Interviewer: The target is an ImmA/IrrE family metallo-endopeptidase from Eubacteriales.

Target sequence: MTRAEHEARRLLEQYGEHNPEILAERMGVRTILCDLPESVEGFYHCFRGHPIIYLADRLPPCRRRAVCGHELGHAVLHGDINSLLLEEGDERMEREADLFAAVLLLSEGHEDCCDVQSMVRETGLPEQTVRRVYDLL

Starting minibinder: NKKEIKKAIKKAKKILKDFKKEFIKKNKDNISEEDIEQLDQFLEIVEKLIKQFAKRGKSPKELIKFVKKMIDVLKEI

A model of the two together, with the target as the first chain:
């Protein structure tokens, strides 16, 4: 089990919440909905010990939760990296953040008939990442 | 209206620069080197977002409104 999977499951158990936007709130991570350029869906910034997630207010709810989970993954896994928004991101760090988000979002799979392709479409998470988590359920 | 957009970008950058100076002045007894680094990183992010907005045709008024909102987040800290 990777660190991303472990930390996501630990937080699910600790806070009893799979929705990343609500989980962030319970963790004391502020989320802000704002107008962002079309090339930017969200970013994470920590200032003076205060973690903040910014989310594009144009996003559909399911995608917004996925982006929030991704940014929360950076907050949990990658420490004081303030933004990967405008610079080349470490591909490993991006994959870890996506995996973190996928574990959160897919752990509340009360819709047994949902398939990988539907989850990919609604969340916008990478298919390989969604399939990995889906196969473990 | 490229001229008005360029003027708005210049004004936005001045607003960011002035905010940094006032924030550091106001917090001079309670601001670390790490805080200043994080502030600089945030302001750099905001400048890049402003340029992306301008490239996509955001109005001068909308650019200034965006900058002020981003600054307001930090003022609460």
């Amino acid at each position: 089990m990777t660190r991303a999977e472990h930390e996501a499951r630990r937080l699910l158990e600790q806070y009893g919440e799979h929705n990343p936007e609500i989980l962030a709130e319970r963790m004391g991570v502020r989320t802000i909905l704002c107008d962002l350029p079309e090339s930017v869906e969200g970013f994470y910034h920590c200032f003076r010990g205060h973690p903040i997630i910014y989310l594009a207010d144009r996003l559909p709810p399911c995608r917004r939760r996925a982006v929030c989970g991704h940014e929360l993954g950076h907050a949990v896994l990658h420490g004081d990296i303030n933004s990967l928004l405008l610079e080349e991101g470490d591909e490993r760090m991006e994959r870890e953040a996506d995996l973190f988000a996928a574990v959160l979002l897919l752990s509340e799979g009360h819709e047994d008939c949902c398939d990988v392709q539907s989850m990919v479409r609604e969340t916008g998470l990478p298919e390989q990442t969604v399939r990995r988590v889906y196969d473990l359920l | 209206n490229k001229k008005e957009i360029k003027k708005a970008i210049k004004k936005a950058k001045k607003i960011l620069k002035d905010f940094k100076k006032e924030f550091i002045k106001k917090n001079k007894d309670n601001i670390s080197e790490e805080d200043i680094e994080q502030l600089d990183q945030f302001l750099e992010i905001v400048e890049k977002l402003i340029k992306q907005f301008a490239k996509r045709g955001k109005s001068p008024k909308e650019l200034i409104k965006f900058v002020k909102k981003m600054i307001d987040v930090l003022k609460e800290i």

Designer: Every structure here, and every gain, loss or lack of change in binding, is computed rather than measured.

Interviewer: The first design edits the binder with N30S and K48M. N30 makes a backbone hydrogen bond with target R48, while K48 lies against target L86 and pairs with E87. What happens?

Designer: Predicted affinity is essentially unchanged, so the starting sequence remains the baseline. S30 still hydrogen-bonds to target R48, while M48 finds no lasting partner. The lysine's salt bridge seems dispensable.

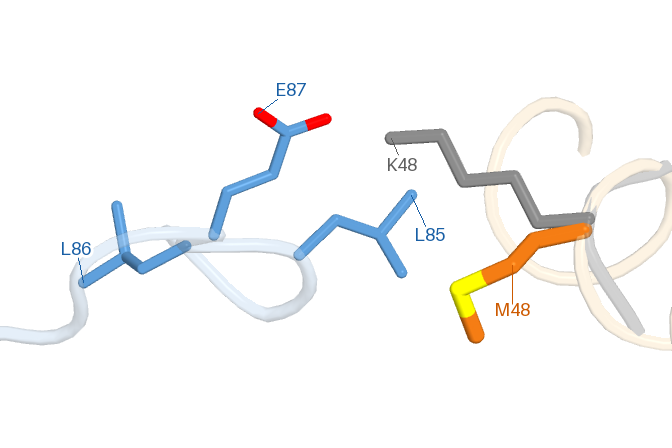
K48M near target L85, L86 and E87, with the old side chain gray, the new one orange and target residues blue. In every panel, a dashed line is a polar contact in that particular model; the discussion ignores those that don't recur across predictions.

Interviewer: What about E44I with M70S? E44 has no regular partner, and M70 rests on target Y54.

Designer: Computed binding holds level. Neither new residue engages the target, which suggests that the methionine's contact with the tyrosine contributes little.

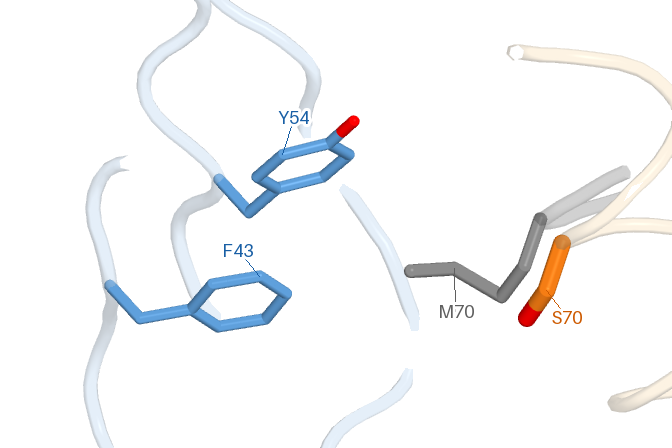
M70S beside target F43 and Y54.

Interviewer: Next come L49F, F53R and M70L. L49 touches target P37, V40 and F43, F53 covers target D35, L36 and P37, and M70 meets Y54.

Designer: Predicted binding stays about the same. F49 also reaches target L36 and L84, R53 forms a salt bridge with target D35, and L70 stays on Y54. The added contacts may simply offset the loss of the ring at 53.

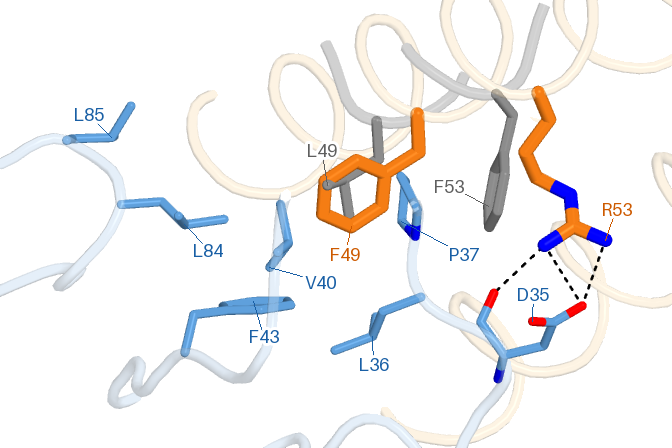
L49F and F53R among target D35, L36, P37, V40, F43 and L84.

Interviewer: And Q41S with F53L? Q41 hydrogen-bonds to target N82, and F53 lies along the target's D35–P37 loop.

Designer: There is no real shift in predicted affinity. S41 only grazes target N82, and L53 keeps just P37. A smaller hydrophobic side chain apparently suffices against that proline.

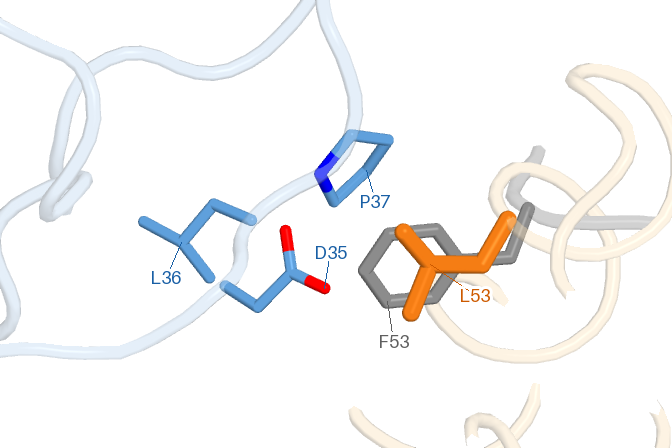
F53L next to target D35, L36 and P37.

Interviewer: Now K48L, E76K and I77F. K48 contacts target L86 and E87, E76 pairs with target R30, and I77 sits against target F47, R48 and H50.

Designer: Computed binding is much as before. L48 and K76 hardly touch the target, while F77 spreads over target R30, F47, H50 and I52. The salt bridges may matter little, or the larger ring may compensate.

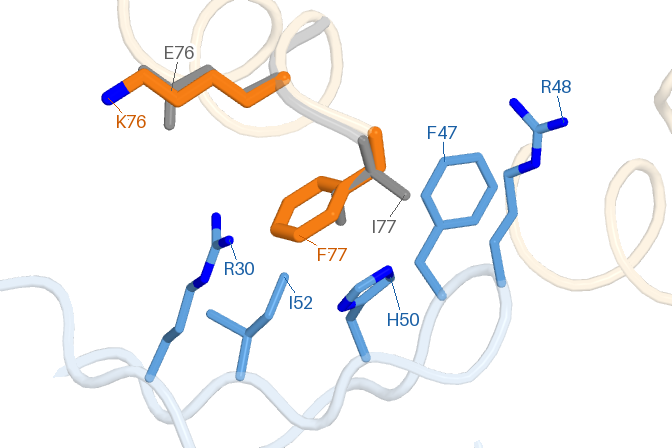
I77F and E76K by target R30, F47, H50 and I52.

Interviewer: What do N30W and Q38F do? N30 has its backbone bond with target R48. Q38, in the second helix, touches target F47 and makes backbone hydrogen bonds involving H45 and R48.

Designer: Predicted affinity falls sharply. W30 leans on target R48, and F38 lies on C46 and F47, keeping the H45 bond. Neither hydrogen-bonds to R48, and binder N27 and D35 lose their polar links to it too. Replacing that network with bulky rings is a plausible cause, though either edit could be responsible.

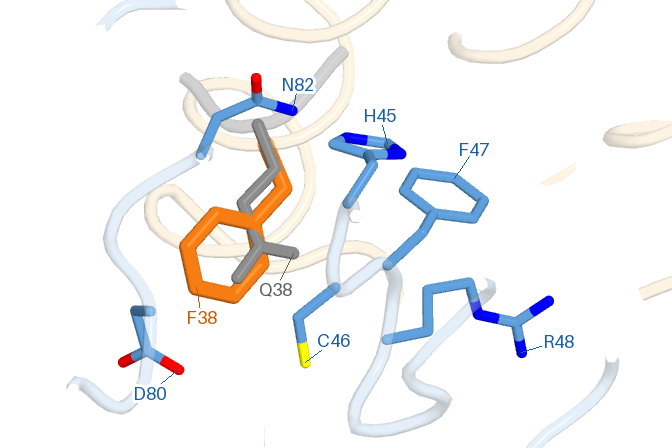
Q38F with target H45, C46, F47 and R48.

Interviewer: Take N30D, E34Q and L49I. N30 again borders target R48, E34 has no stable contact, and L49 sits on target P37, V40 and F43.

Designer: The design matches the baseline in predicted affinity. D30 keeps the backbone bond and adds a salt bridge to target R48, Q34 brushes D80, and I49 lets go of V40. A small gain and a small loss could be cancelling.

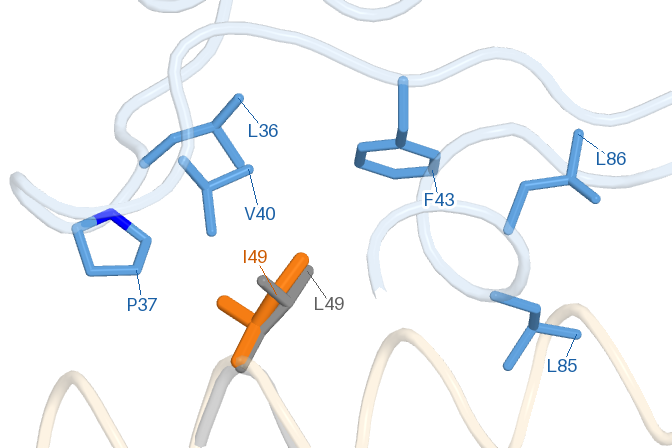
L49I facing target P37, V40 and F43.

Interviewer: How about N27W and E34H? N27 hydrogen-bonds to target R48, and E34 is unengaged.

Designer: Computed binding hardly moves. W27 rests against target R48, and H34 hydrogen-bonds to D80. A tryptophan beside this arginine therefore seems tolerable, at least at position 27.

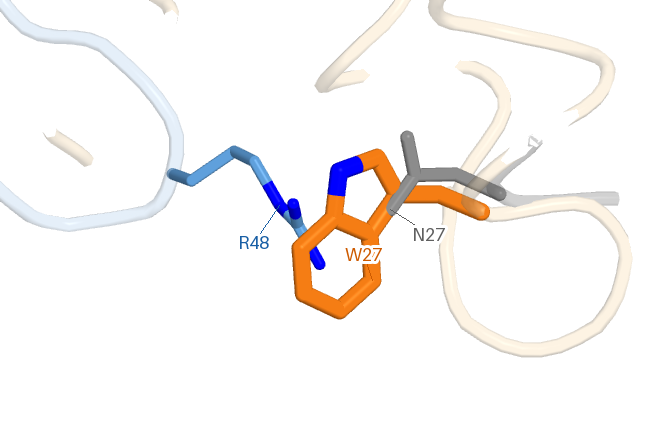
N27W alongside target R48.

Interviewer: Then F23V, E34V and F53Y. F23 touches target F47, E34 has no partner, and F53 covers target D35 through P37.

Designer: Predicted binding is neither stronger nor weaker. V23 nearly loses target F47, and V34 stays free. Y53 preserves the ring's packing and adds hydrogen bonds to target D35 and the loop backbone, perhaps making up for the smaller residue at 23.

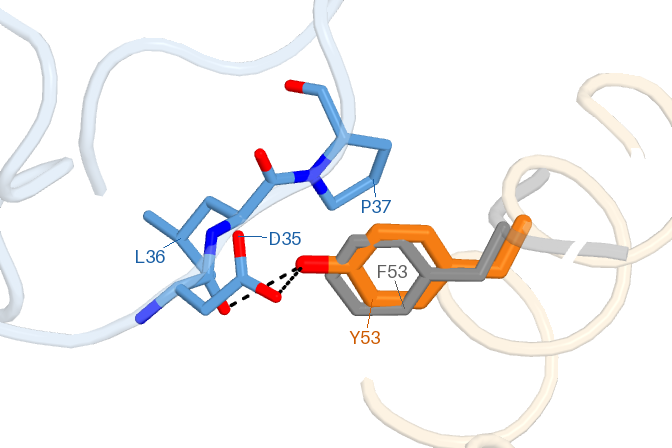
F53Y against target D35, L36 and P37.

Interviewer: The next design combines N27W, F53N and V73I. N27 bonds to target R48, F53 lies on the target's D35–P37 loop, and V73 touches target I32 and Y54.

Designer: Predicted affinity decreases steeply. W27 lies on target R48, I73 keeps the valine's partners, and N53 retains only P37. Since N27W was tolerated earlier, I suspect the small, polar asparagine, which may cover that loop poorly. Contacts alone don't explain it, because L53 also touched only the proline.

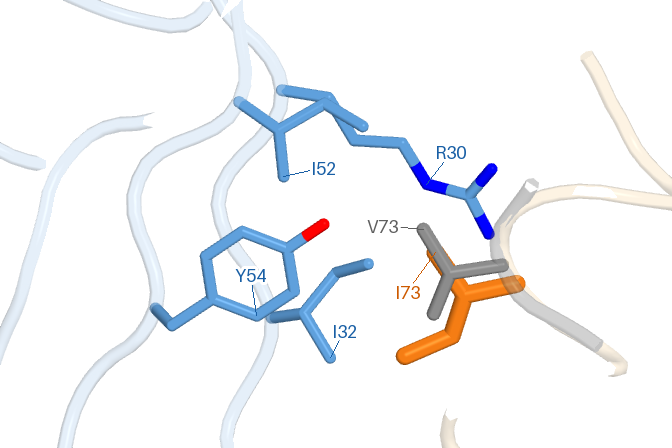
V73I near target I32, I52 and Y54.

Interviewer: What follows from Q38F, F53N and F66L? Q38 engages target H45, F47 and R48, F53 has its usual loop contacts, and F66 touches target L36.

Designer: Predicted binding is weaker. F38 lies across target H45, C46 and F47 without the glutamine's hydrogen bonds, N53 touches only P37, and L66 meets C34 and L36. Q38F and F53N have each appeared in an earlier decline, making them suspects, but neither is isolated.

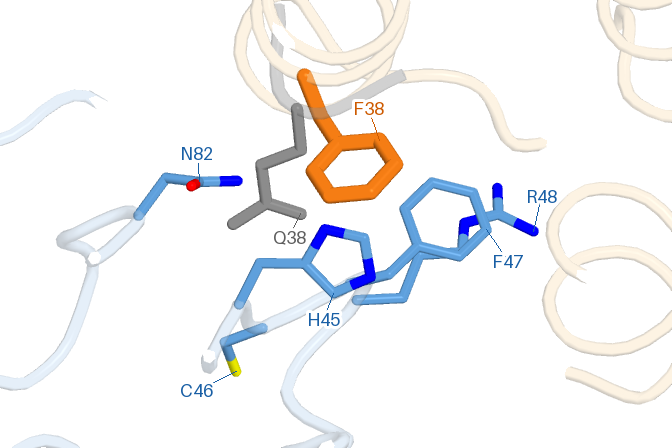
Q38F beside target H45, C46 and F47.

Interviewer: Consider K48V, L49W and F53L. K48 meets target L86 and E87, L49 meets P37, V40 and F43, and F53 meets the target's D35–P37 loop.

Designer: Predicted affinity stays put. V48 leaves the target, L53 keeps P37, and W49 extends to L36 and L84. This hydrophobic patch appears roomy, accepting a large ring without clearly rewarding it.

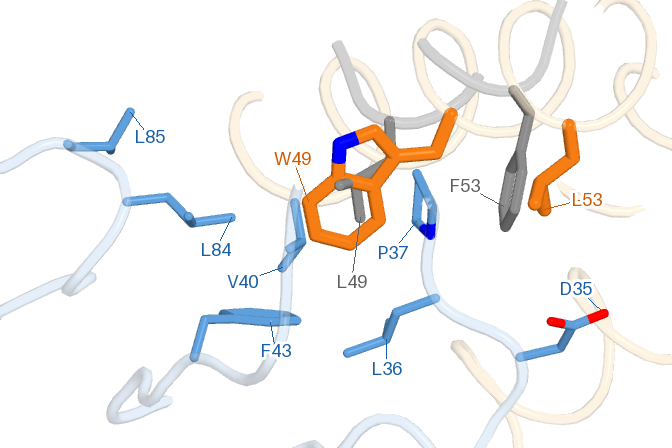
L49W and F53L amid target L36, P37, V40, F43 and L84.

Interviewer: And F23P, F53M and I77M? F23 rests on target F47, F53 on the target's D35–P37 loop, and I77 on target F47, R48 and H50.

Designer: Computed binding goes down. M53 touches only target P37, and M77 meets F47, H50 and I52. P23 loses target F47, as does binder L39. Valine was tolerated at 23, so proline may be disturbing the first helix, although the methionines could contribute.

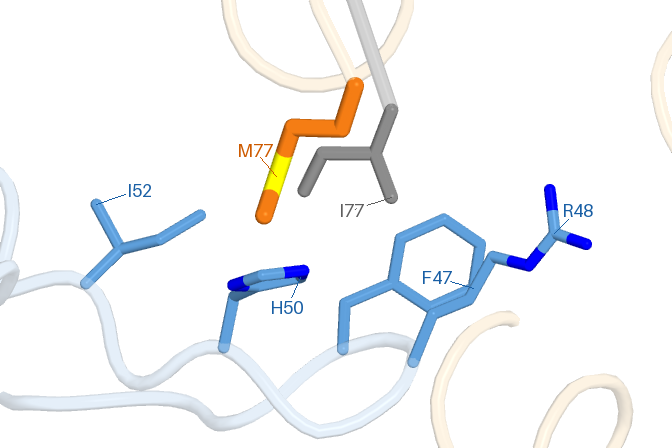
I77M with target F47, H50 and I52.

Interviewer: Now I31W, I45Y and I77L. I31 skims target R48, I45 contacts target F43 and L86, and I77 contacts F47, R48 and H50.

Designer: No meaningful change in predicted affinity results. W31 covers target F47 and R48, Y45 meets F43 and L84, and L77 lies on F47, H50 and I52 with a backbone bond to R48. Binder N27, N30 and D35 lose their polar links to that arginine, so those links seem replaceable, perhaps by the new contacts.

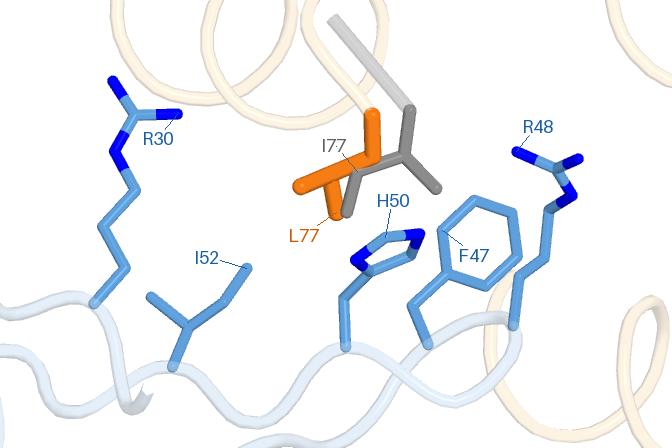
I77L close to target F47, R48, H50 and I52.

Interviewer: What about R56E with V73I? R56 forms a salt bridge with target E38, and V73 touches target I32 and Y54.

Designer: Predicted affinity rises, and this design becomes the baseline. E56 settles against target P37 and E38, hydrogen-bonding to the backbone of E38 and S39. A carboxylate can accept bonds from a loop's exposed amides, which may outweigh the lost charge pair. I73 keeps the same partners and also appeared in a steep decline, so R56E is the likelier contributor, though unproven. Elsewhere, binder E44 and K48 now touch target L85.

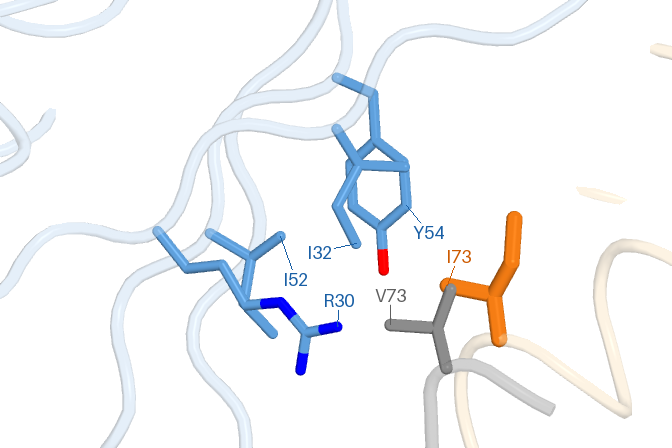
V73I next to target I32 and Y54.

Interviewer: On that baseline come N30D, I45A and L74I. N30 has its backbone bond with target R48, I45 now touches target F43, N82 and L85, and L74 touches F47.

Designer: Computed binding goes up, and these edits are carried into a new baseline. D30 adds a salt bridge to target R48, A45 sits against L84, and I74 stays on F47. Charge pairing may help, and alanine may let the helix fit more snugly. But N30D and a tyrosine at 45 each appeared in neutral designs, so the credit is uncertain.

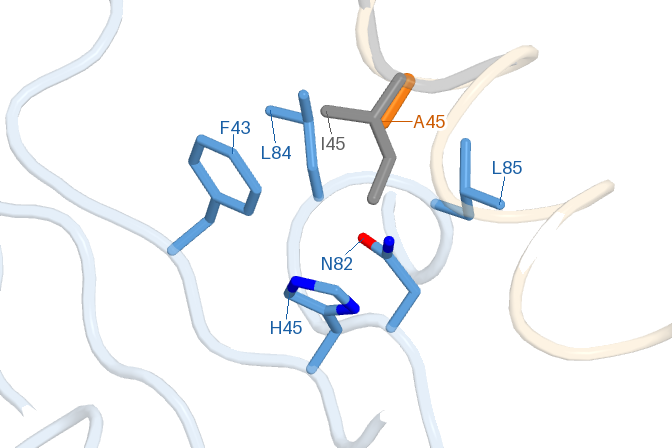
I45A by target F43, N82, L84 and L85.

Interviewer: Next are L39M, Q41Y and E44I. L39 contacts target F47, while Q41 and E44 now rest on target L85.

Designer: Predicted binding is comparable to the baseline's. Each replacement keeps the same partner, so extra hydrophobic surface around target L85 seems to add little.

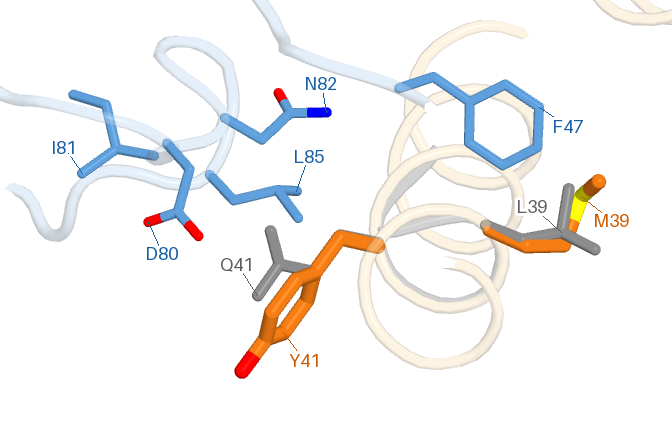
Q41Y and L39M near target F47 and L85.

Interviewer: And N27T with E44F? N27 hydrogen-bonds to target R48, and E44 lies on target L85.

Designer: Predicted affinity holds steady. F44 stays on target L85, T27 scarcely reaches R48, and binder D30 and D35 lose their salt bridges to it. That cautions against crediting the earlier gain to the D30 charge pair.

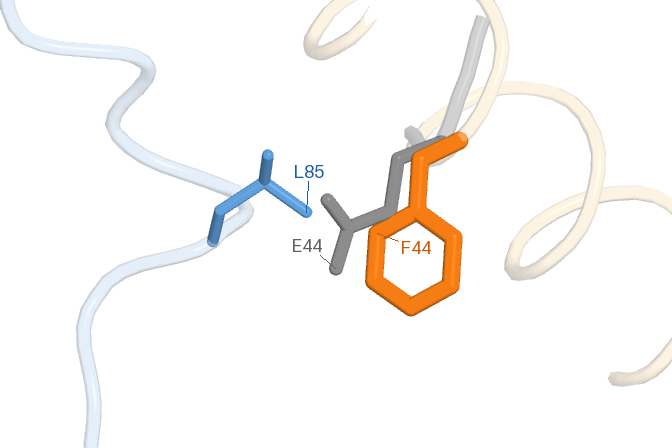
E44F beside target L85.

Interviewer: What happens with Q41S, F42Y and I73T? Q41 touches target L85, F42 touches target H45, and I73 touches I32 and Y54.

Designer: Computed binding remains level, so the baseline stands. S41 hydrogen-bonds to target N82, Y42 reaches both H45 and Y54, and T73 keeps only I32. The tyrosine may replace the coverage of Y54 that threonine gives up.

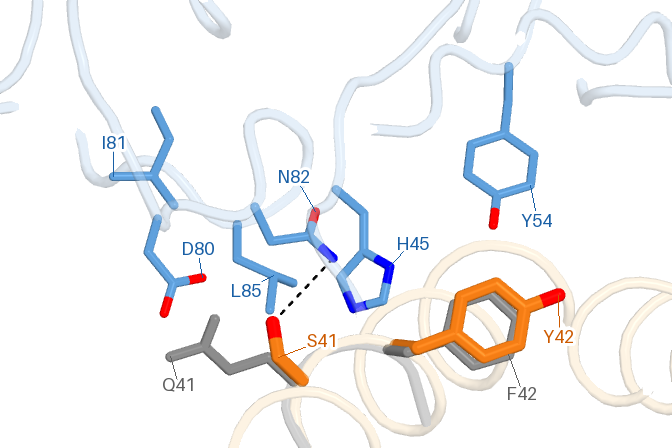
F42Y and Q41S with target H45, Y54, N82 and L85.

Interviewer: Which design comes out best overall?

Designer: The one carrying N30D, I45A, R56E, V73I and L74I, with stronger predicted binding than the start.

Its sequence: NKKEIKKAIKKAKKILKDFKKEFIKKNKDDISEEDIEQLDQFLEAVEKLIKQFAKEGKSPKELIKFVKKMIDIIKEI

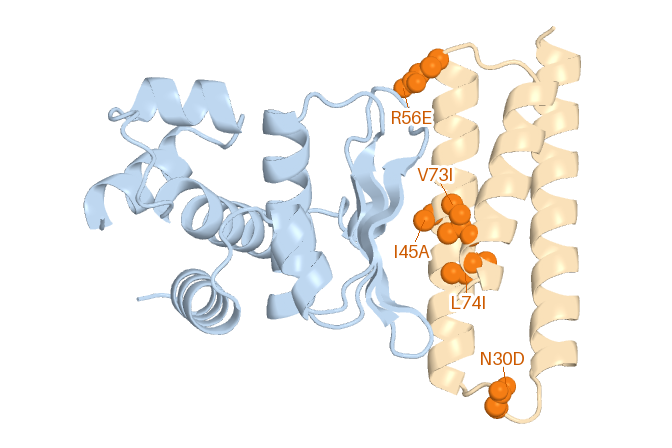
The whole final complex, with the target pale blue, the binder pale orange and side chains that differ from the start as orange spheres.

Interviewer: What does this target want from a binder?

Designer: The predictions favor hydrophobic cover on two areas. Binder F23, L39, I74 and I77 gather around target F47, with F42 on neighboring H45 and I73 on I32 and Y54. Binder L49 and F53 cover the patch around target P37, where 49 accepts aliphatic or aromatic residues and 53 tolerates leucine, tyrosine or even arginine.

At the margins they favor glutamate at binder 56 for the target's E38–S39 backbone, glutamine at 38 for the backbone of target R48, and small polar residues at 30. Alanine at 45 suits the spot by target L84, although larger residues fit. Binder positions 34, 41, 44 and 48 are permissive, and individual salt bridges appear expendable.

The predictions disfavor designs with phenylalanine at 38, especially alongside tryptophan at 30, asparagine at 53, or proline at 23 together with methionines at 53 and 77. All of these preferences are inferred from combined edits.